# Editing a nanobody against RuvC

The target is the bacterial crossover junction endodeoxyribonuclease RuvC: MRVLGIDPGTLRTGYGLVEGSRDLVRPLDYGSIATSPRDQLSLRLQKIYDAVRELIAIHRPDWVALETPFLSRNFQSALKLGQSKGVALLAAVHGGIPIAEYTPAQVKSAVTGYGSADKAQIQEMVKRILGLAETPQPADVADALAIALCHIYCHLSREQMGLRP

Starting nanobody (numbered sequentially along the chain): QVQLVESGGGLVQPGGSLRLSCAASGSIANFAGTGWYRQAPGEQRESVASMNLFGYTLYADSVKGRFTISRDNAKNTVALQMNSLKPEDTAVYYCHAQRFSGTSFIEYWGQGTQVTVSS

Predicted structure:
């Protein structure tokens, strides 16, 4: 199963493509979609949309996985995050790829076995699970890979092997 | 409706060892995470050791190199080997497990077992 994880942001959007089976998970591609703070927000969102569409066209993932946003004390940041997530969702829909969403606690728990893991713990576990030589940079990339791993865990391995309740 | 029951707690001298065991009433083979938490008097509950579905482990810095988590799916048990125990390790230790059902998240907790390291 091939999963494209997306960690949305208007200046940087992390992406991670993971292929997983019962016996092995491996990274296929990962990186960051960077935009210029000098561009209007609408052009930054277009760039995010176009890049996600291209990733879908190139890699043909079976799923797109995203994290459910929190309420933020900073309204402007929360609004921009919702906008970047919205264009990633739209790109997945237009690409004909099903979408899964996870809370931050679900992502942390799937990667570390602990729902309150900190950033450094998530990054270390992503590196170990995927056999990476170095922690992926920037942190948004590690988060996107973690989201993809979470989906593989929740959907492929345990529900199919353990029979649905 | 998985139940977790801890055993193996007790009184031990500093530098000693204990092995905690957690028996599950059902299969743990498909669990997303299993682990151990502890709570010392006057402190908040903290994660001590955890293991994800792929068998990768995470330890609190205070126990790295001294504690080892293991899981036996055939016996439906999770264990914590505790070596080189210190008075600071005195706490109630809780077995914890979690599984996904679709995108839902279900947690299970044991009732806890006391570990006392007395000089």
């Amino acid at each position: 199963m091939r999963v494209l994880g997306i960690d949305p942001g208007t200046l940087r959007t992390g992406y991670g493509l993971v292929e997983g089976s019962r016996d092995l998970v491996r990274p296929l591609d990962y990186g960051s979609i960077a935009t210029s703070p000098r561009d209007q927000l609408s052009l930054r969102l277009q760039k995010i949309y176009d890049a996600v569409r291209e990733l879908i066209a190139i890699h043909r993932p079976d799923w797109v996985a995203l994290e459910t946003p929190f309420l933020s004390r900073n309204f402007q940041s929360a609004l921009k995050l919702g906008q970047s997530k919205g264009v990633a969702l739209l790109a997945a829909v237009h690409g004909g790829i099903p979408i899964a969403e996870y809370t931050p606690a679900q992502v942390k728990s799937a990667v570390t076995g602990y729902g309150s893991a900190d950033k450094a713990q998530i990054q270390e576990m992503v590196k170990r699970i995927l056999g990476l030589a170095e922690t992926p940079q920037p942190a948004d990339v590690a988060d996107a890979l973690a989201i993809a791993l979470c989906h593989i865990y929740c959907h492929l391995s345990r529900e199919q092997m353990g029979l649905r309740p | 409706q998985v139940q977790l029951v801890e055993s193996g707690g007790g009184l031990v001298q500093p530098g000693g060892s204990l092995r905690l065991s957690c028996a599950a009433s059902g299969s743990i083979a498909n669990f997303a995470g299993t682990g151990w938490y502890r709570q010392a008097p006057g402190e908040q509950r903290e994660s001590v050791a955890s293991m994800n579905l792929f068998g990768y482990t995470l330890y609190a810095d205070s126990v790295k190199g001294r504690f080892t988590i293991s899981r036996d799916n055939a016996k439906n048990t999770v264990a914590l080997q505790m070596n080189s125990l210190k008075p600071e390790d005195t706490a109630v230790y809780y077995c914890h497990a979690q599984r996904f059902s679709g995108t839902s998240f279900i947690e299970y907790w044991g009732q806890g077992t006391q570990v006392t390291v007395s000089s």

All structures and binding effects here come from computed models of the complex, not from measurements.

## F54M

F54M is predicted to bind more tightly than the starting design and becomes the parent. In CDR2, F54 only grazes the target's V25, I129 and Y153, whereas methionine settles against R22, D23 and Y153. A flexible chain may fit this spot better than a rigid ring.

Other contacts shift too, so the gain may not be purely local. The binder's N30 gains a backbone hydrogen bond to target S157 and touches Q160, while its A32 and F100 lose their contacts with Y153.

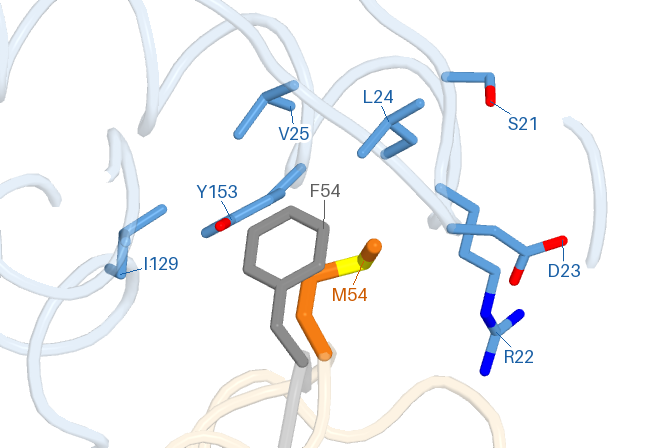
F54M near target R22, D23 and Y153, with the old side chain in gray, the new one in orange and target residues in blue. Each close-up shows one of several predicted models, with close polar atoms joined by dashes; the text goes by what most predictions agree on, which may be fewer bonds.

## S50F

S50F comes out behind in the prediction. The CDR2 serine hydrogen-bonds to the backbone of target T112 and lies against G113 and Y114. Phenylalanine keeps only the Y114 contact. It has no hydroxyl to offer the backbone, and its bulk probably suits this close approach poorly.

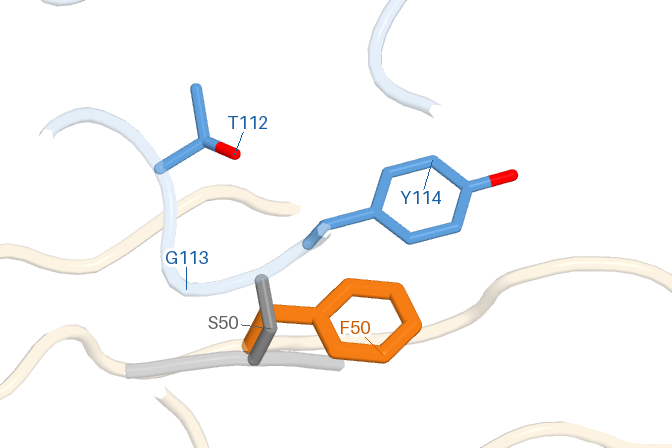
S50F beside target T112, G113 and Y114.

## Y56R/G102Q

Y56R/G102Q is predicted to be severely damaging, and the model cannot place the binder reliably. In the parent, Y56 in CDR2 rests on target M125, R128 and I129, and G102 in CDR3 makes a backbone hydrogen bond to R158. Putting a positive charge near R128 in place of an aromatic ring is a plausible problem, but the two edits cannot be separated.

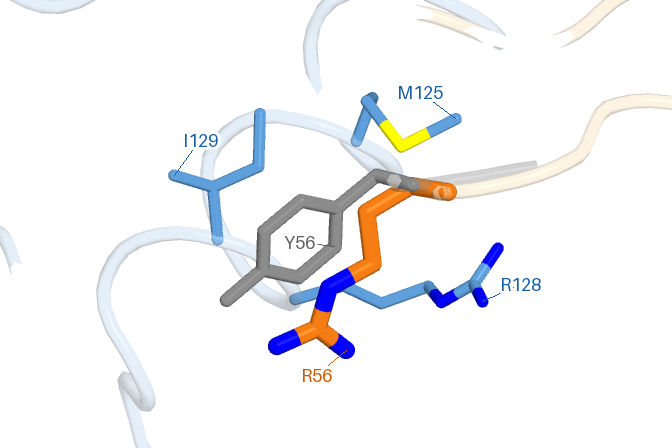
Y56R with target M125, R128 and I129.

## N52W/G102W

N52W/G102W is predicted to bind much more weakly, again with an uncertain binding mode. The parent's N52, in CDR2, touches target V111 and hydrogen-bonds to its backbone. Tryptophan is far larger and unlikely to reproduce that geometry, though the second tryptophan, in CDR3, could also contribute.

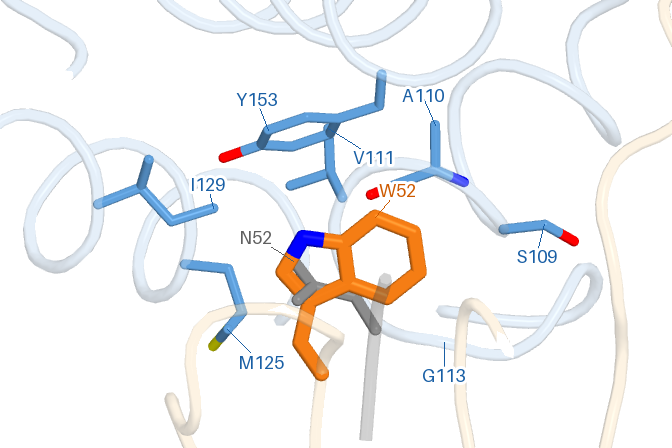
N52W near target A110, V111 and G113.

## G33F/M51F

G33F/M51F falls far behind in the prediction and yields no trustworthy complex. In the parent, G33 in CDR1 just brushes target G113, and M51 in CDR2 brushes T112 and G113. Light contact need not mean spare room. Either ring might crowd the target or disturb the nanobody's own packing.

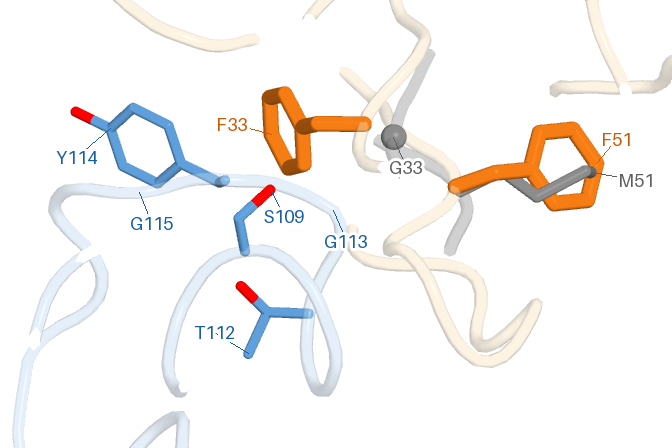
G33F/M51F laid onto the parent's pose, near target T112, G113 and Y114.

## S50D/F100H

S50D/F100H is predicted to be strongly deleterious, with no dependable docking. Aspartate replaces the hydroxyl that bonds to the target's T112 backbone with a charge that is costly to bury. Histidine makes CDR3 more polar where F100 meets target Q106, A110 and C154. Either could account for the loss.

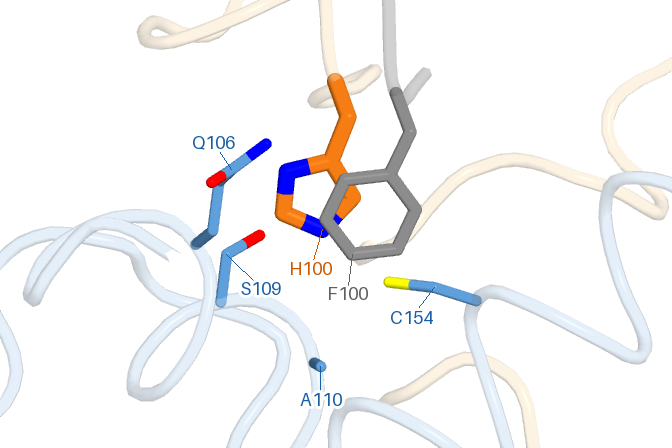
F100H among target Q106, S109, A110 and C154.

## G33L

G33L is predicted to weaken binding, and its placement on the target is uncertain. This time the CDR1 glycine is changed alone, so leucine is enough to cause trouble. The likely reason is that the space next to target G113 is too small for it.

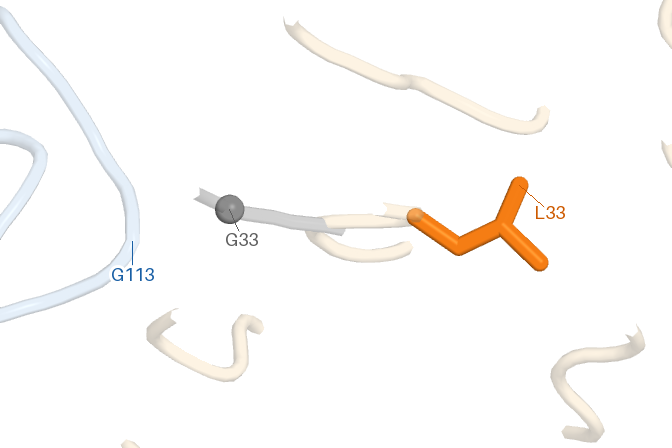
G33L laid onto the parent's pose, next to target G113.

## G102R

G102R is predicted to be neutral, and the parent is kept. The glycine's backbone hydrogen bond to target R158 disappears, and arginine finds no lasting partner. That bond therefore looks dispensable. This tolerance casts suspicion on Y56R and N52W in the earlier pairs, although glutamine and tryptophan at 102 are never tested alone.

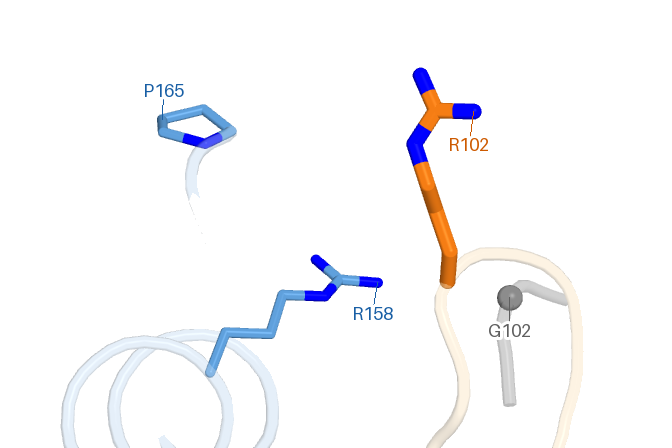
G102R near target R158 and P165.

## A32I

A32I is predicted to strengthen binding substantially and joins F54M in the parent. The CDR1 alanine only skims target S109 and G113, but isoleucine reaches A110, Y153 and C154. It appears to fill a largely nonpolar space between helices that a methyl group leaves empty.

Elsewhere on the binder, L53 picks up target S157 and F105 picks up C154, while M54 lets go of D23.

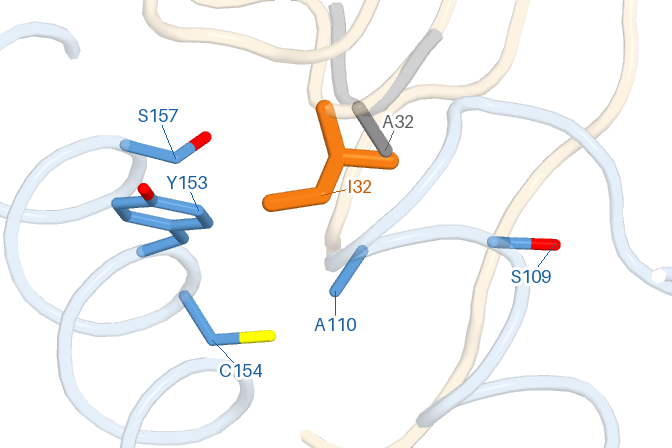
A32I against target A110, Y153 and C154.

## L58I

L58I is predicted to bind more weakly than the new parent. Leucine at this CDR2 position touches target T112, Y114 and Q121. Isoleucine keeps T112 and Q121 but trades Y114 for M125. The two are equal in size and similarly hydrophobic, so shape is the likely cause: branching closer to the backbone seems to put Y114 out of reach.

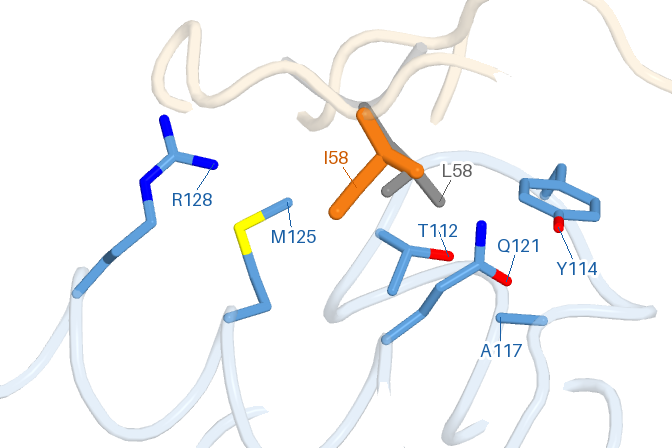
L58I among target T112, Y114, Q121 and M125.

## L58Q

L58Q comes out far behind in the prediction. Glutamine touches target Q121 and M125, losing both T112 and Y114. A polar amide is probably a poor replacement for a hydrocarbon against the threonine methyl and the tyrosine ring.

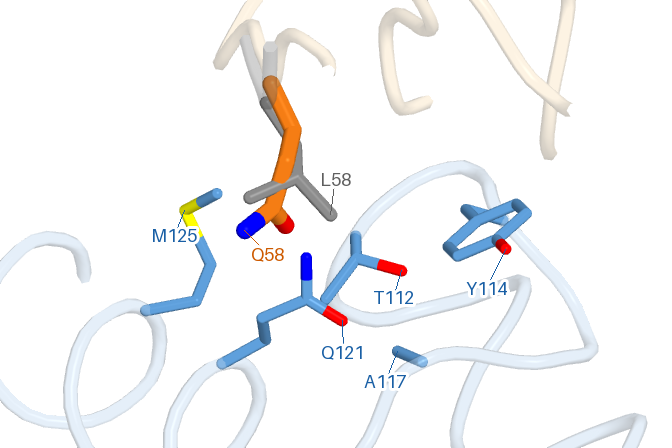
L58Q with target T112, Y114, Q121 and M125.

## S50I/N52W

S50I/N52W is predicted to weaken binding sharply, leaving the arrangement of the complex in doubt. It replaces both CDR2 side chains that hydrogen-bond to the target backbone, at T112 and V111, with bulkier, more hydrophobic ones. Neither edit is isolated, but the result fits the idea that this stretch needs small polar partners.

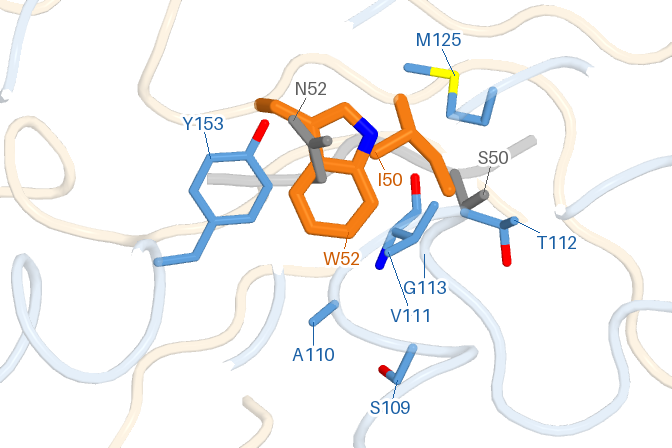
S50I/N52W along target V111, T112 and G113.

## G33A/F100V

G33A/F100V is predicted to be advantageous, and both edits pass into the parent. Where glycine only brushed target G113, alanine sits against both S109 and G113. Valine keeps the contacts with target C154 and R158 that F100 makes in the A32I parent, and the binder's G102 regains its backbone hydrogen bond to R158.

A methyl may be about all that position 33 can hold, and a smaller residue at 100 may fit better now that I32 also touches C154. Which edit supplies the gain remains unknown.

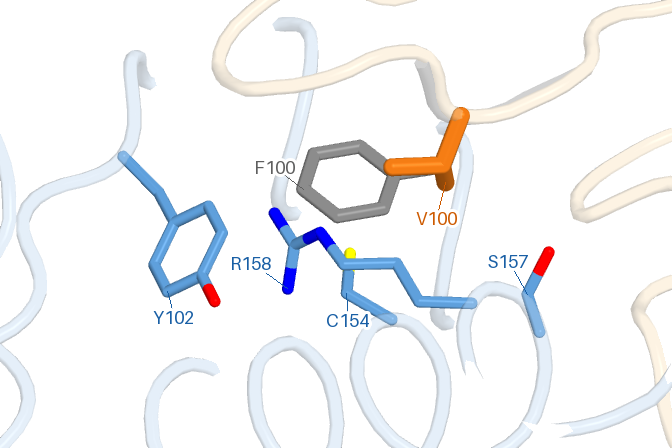
F100V near target C154, S157 and R158.

## S27D

S27D is predicted to make little difference and is not kept. Neither serine nor aspartate at this CDR1 position makes a persistent contact with the target. The binder's Y56 loses touch with target R128, at no evident cost.

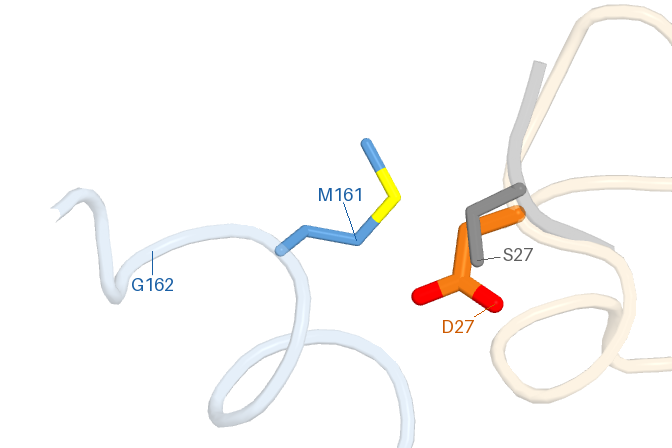
S27D with target M161 and G162.

## L58M

L58M is predicted to be tolerated, with no advantage, so leucine stays. Methionine preserves the contacts with target T112, Y114 and Q121, although the binder's N52 no longer rests against V111. Of the replacements tried at 58, it alone retains Y114, which suggests that this site wants a nonpolar chain able to reach that ring.

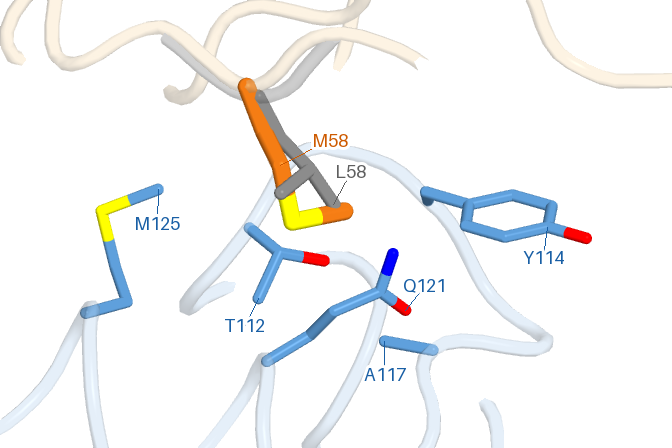
L58M among target T112, Y114 and Q121.

## N30H

N30H comes out level in the prediction and is not carried forward. Both residues make a backbone hydrogen bond to target S157 and touch Q160 and M161, as fits a CDR1 bond that does not depend on the side chain. The binder's A33 loses its contact with target S109 without an apparent penalty.

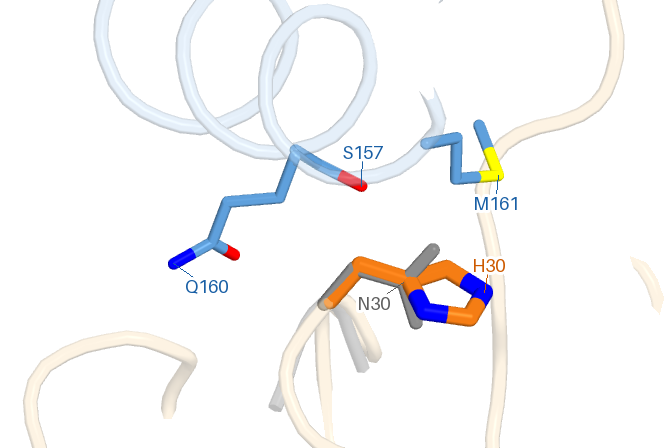
N30H beside target S157, Q160 and M161.

## The resulting design

The best design is A32I/G33A/F54M/F100V, which is predicted to bind much more tightly than the start and has a confidently modelled interface.

Its sequence is: QVQLVESGGGLVQPGGSLRLSCAASGSIANFIATGWYRQAPGEQRESVASMNLMGYTLYADSVKGRFTISRDNAKNTVALQMNSLKPEDTAVYYCHAQRVSGTSFIEYWGQGTQVTVSS

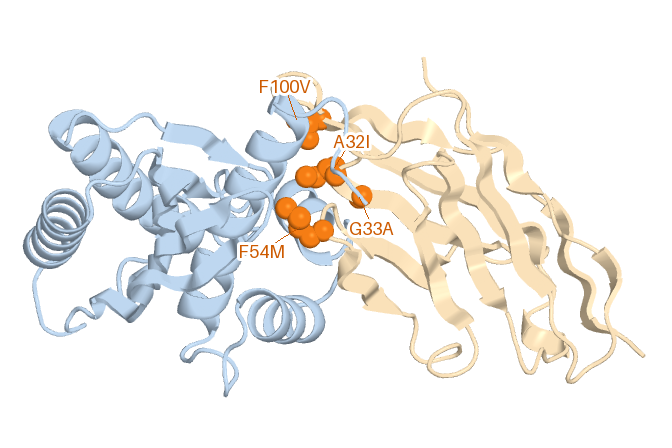
The whole final complex, with the target in pale blue, the binder in pale orange and the side chains that differ from the start as orange spheres.

## What RuvC wants from a binder

The predictions favor nonpolar side chains sized to their sites. The clearest case is isoleucine at binder position 32, against target A110, Y153 and C154. Methionine at 54 also lies against Y153, and A33 and V100 are favored as a pair. Position 58 does best with leucine or methionine spanning target T112, Y114 and Q121.

Along the target's backbone at V111 and T112, the models favor keeping the small hydrogen-bonding N52 and S50, with more direct evidence for S50. Y56 over target M125, R128 and I129 is also worth keeping, though it is changed only in a pair. The binder's Y37 and S47 on target Y114, Q98 on S109, and F105 on Q106, S109 and C154 contribute contacts but are untested.

The predictions argue against bulk at binder positions 33 and 50, and against isoleucine or glutamine at 58. Positions 27, 30 and 102 accept the single edits tried but offer no predicted gain in binding.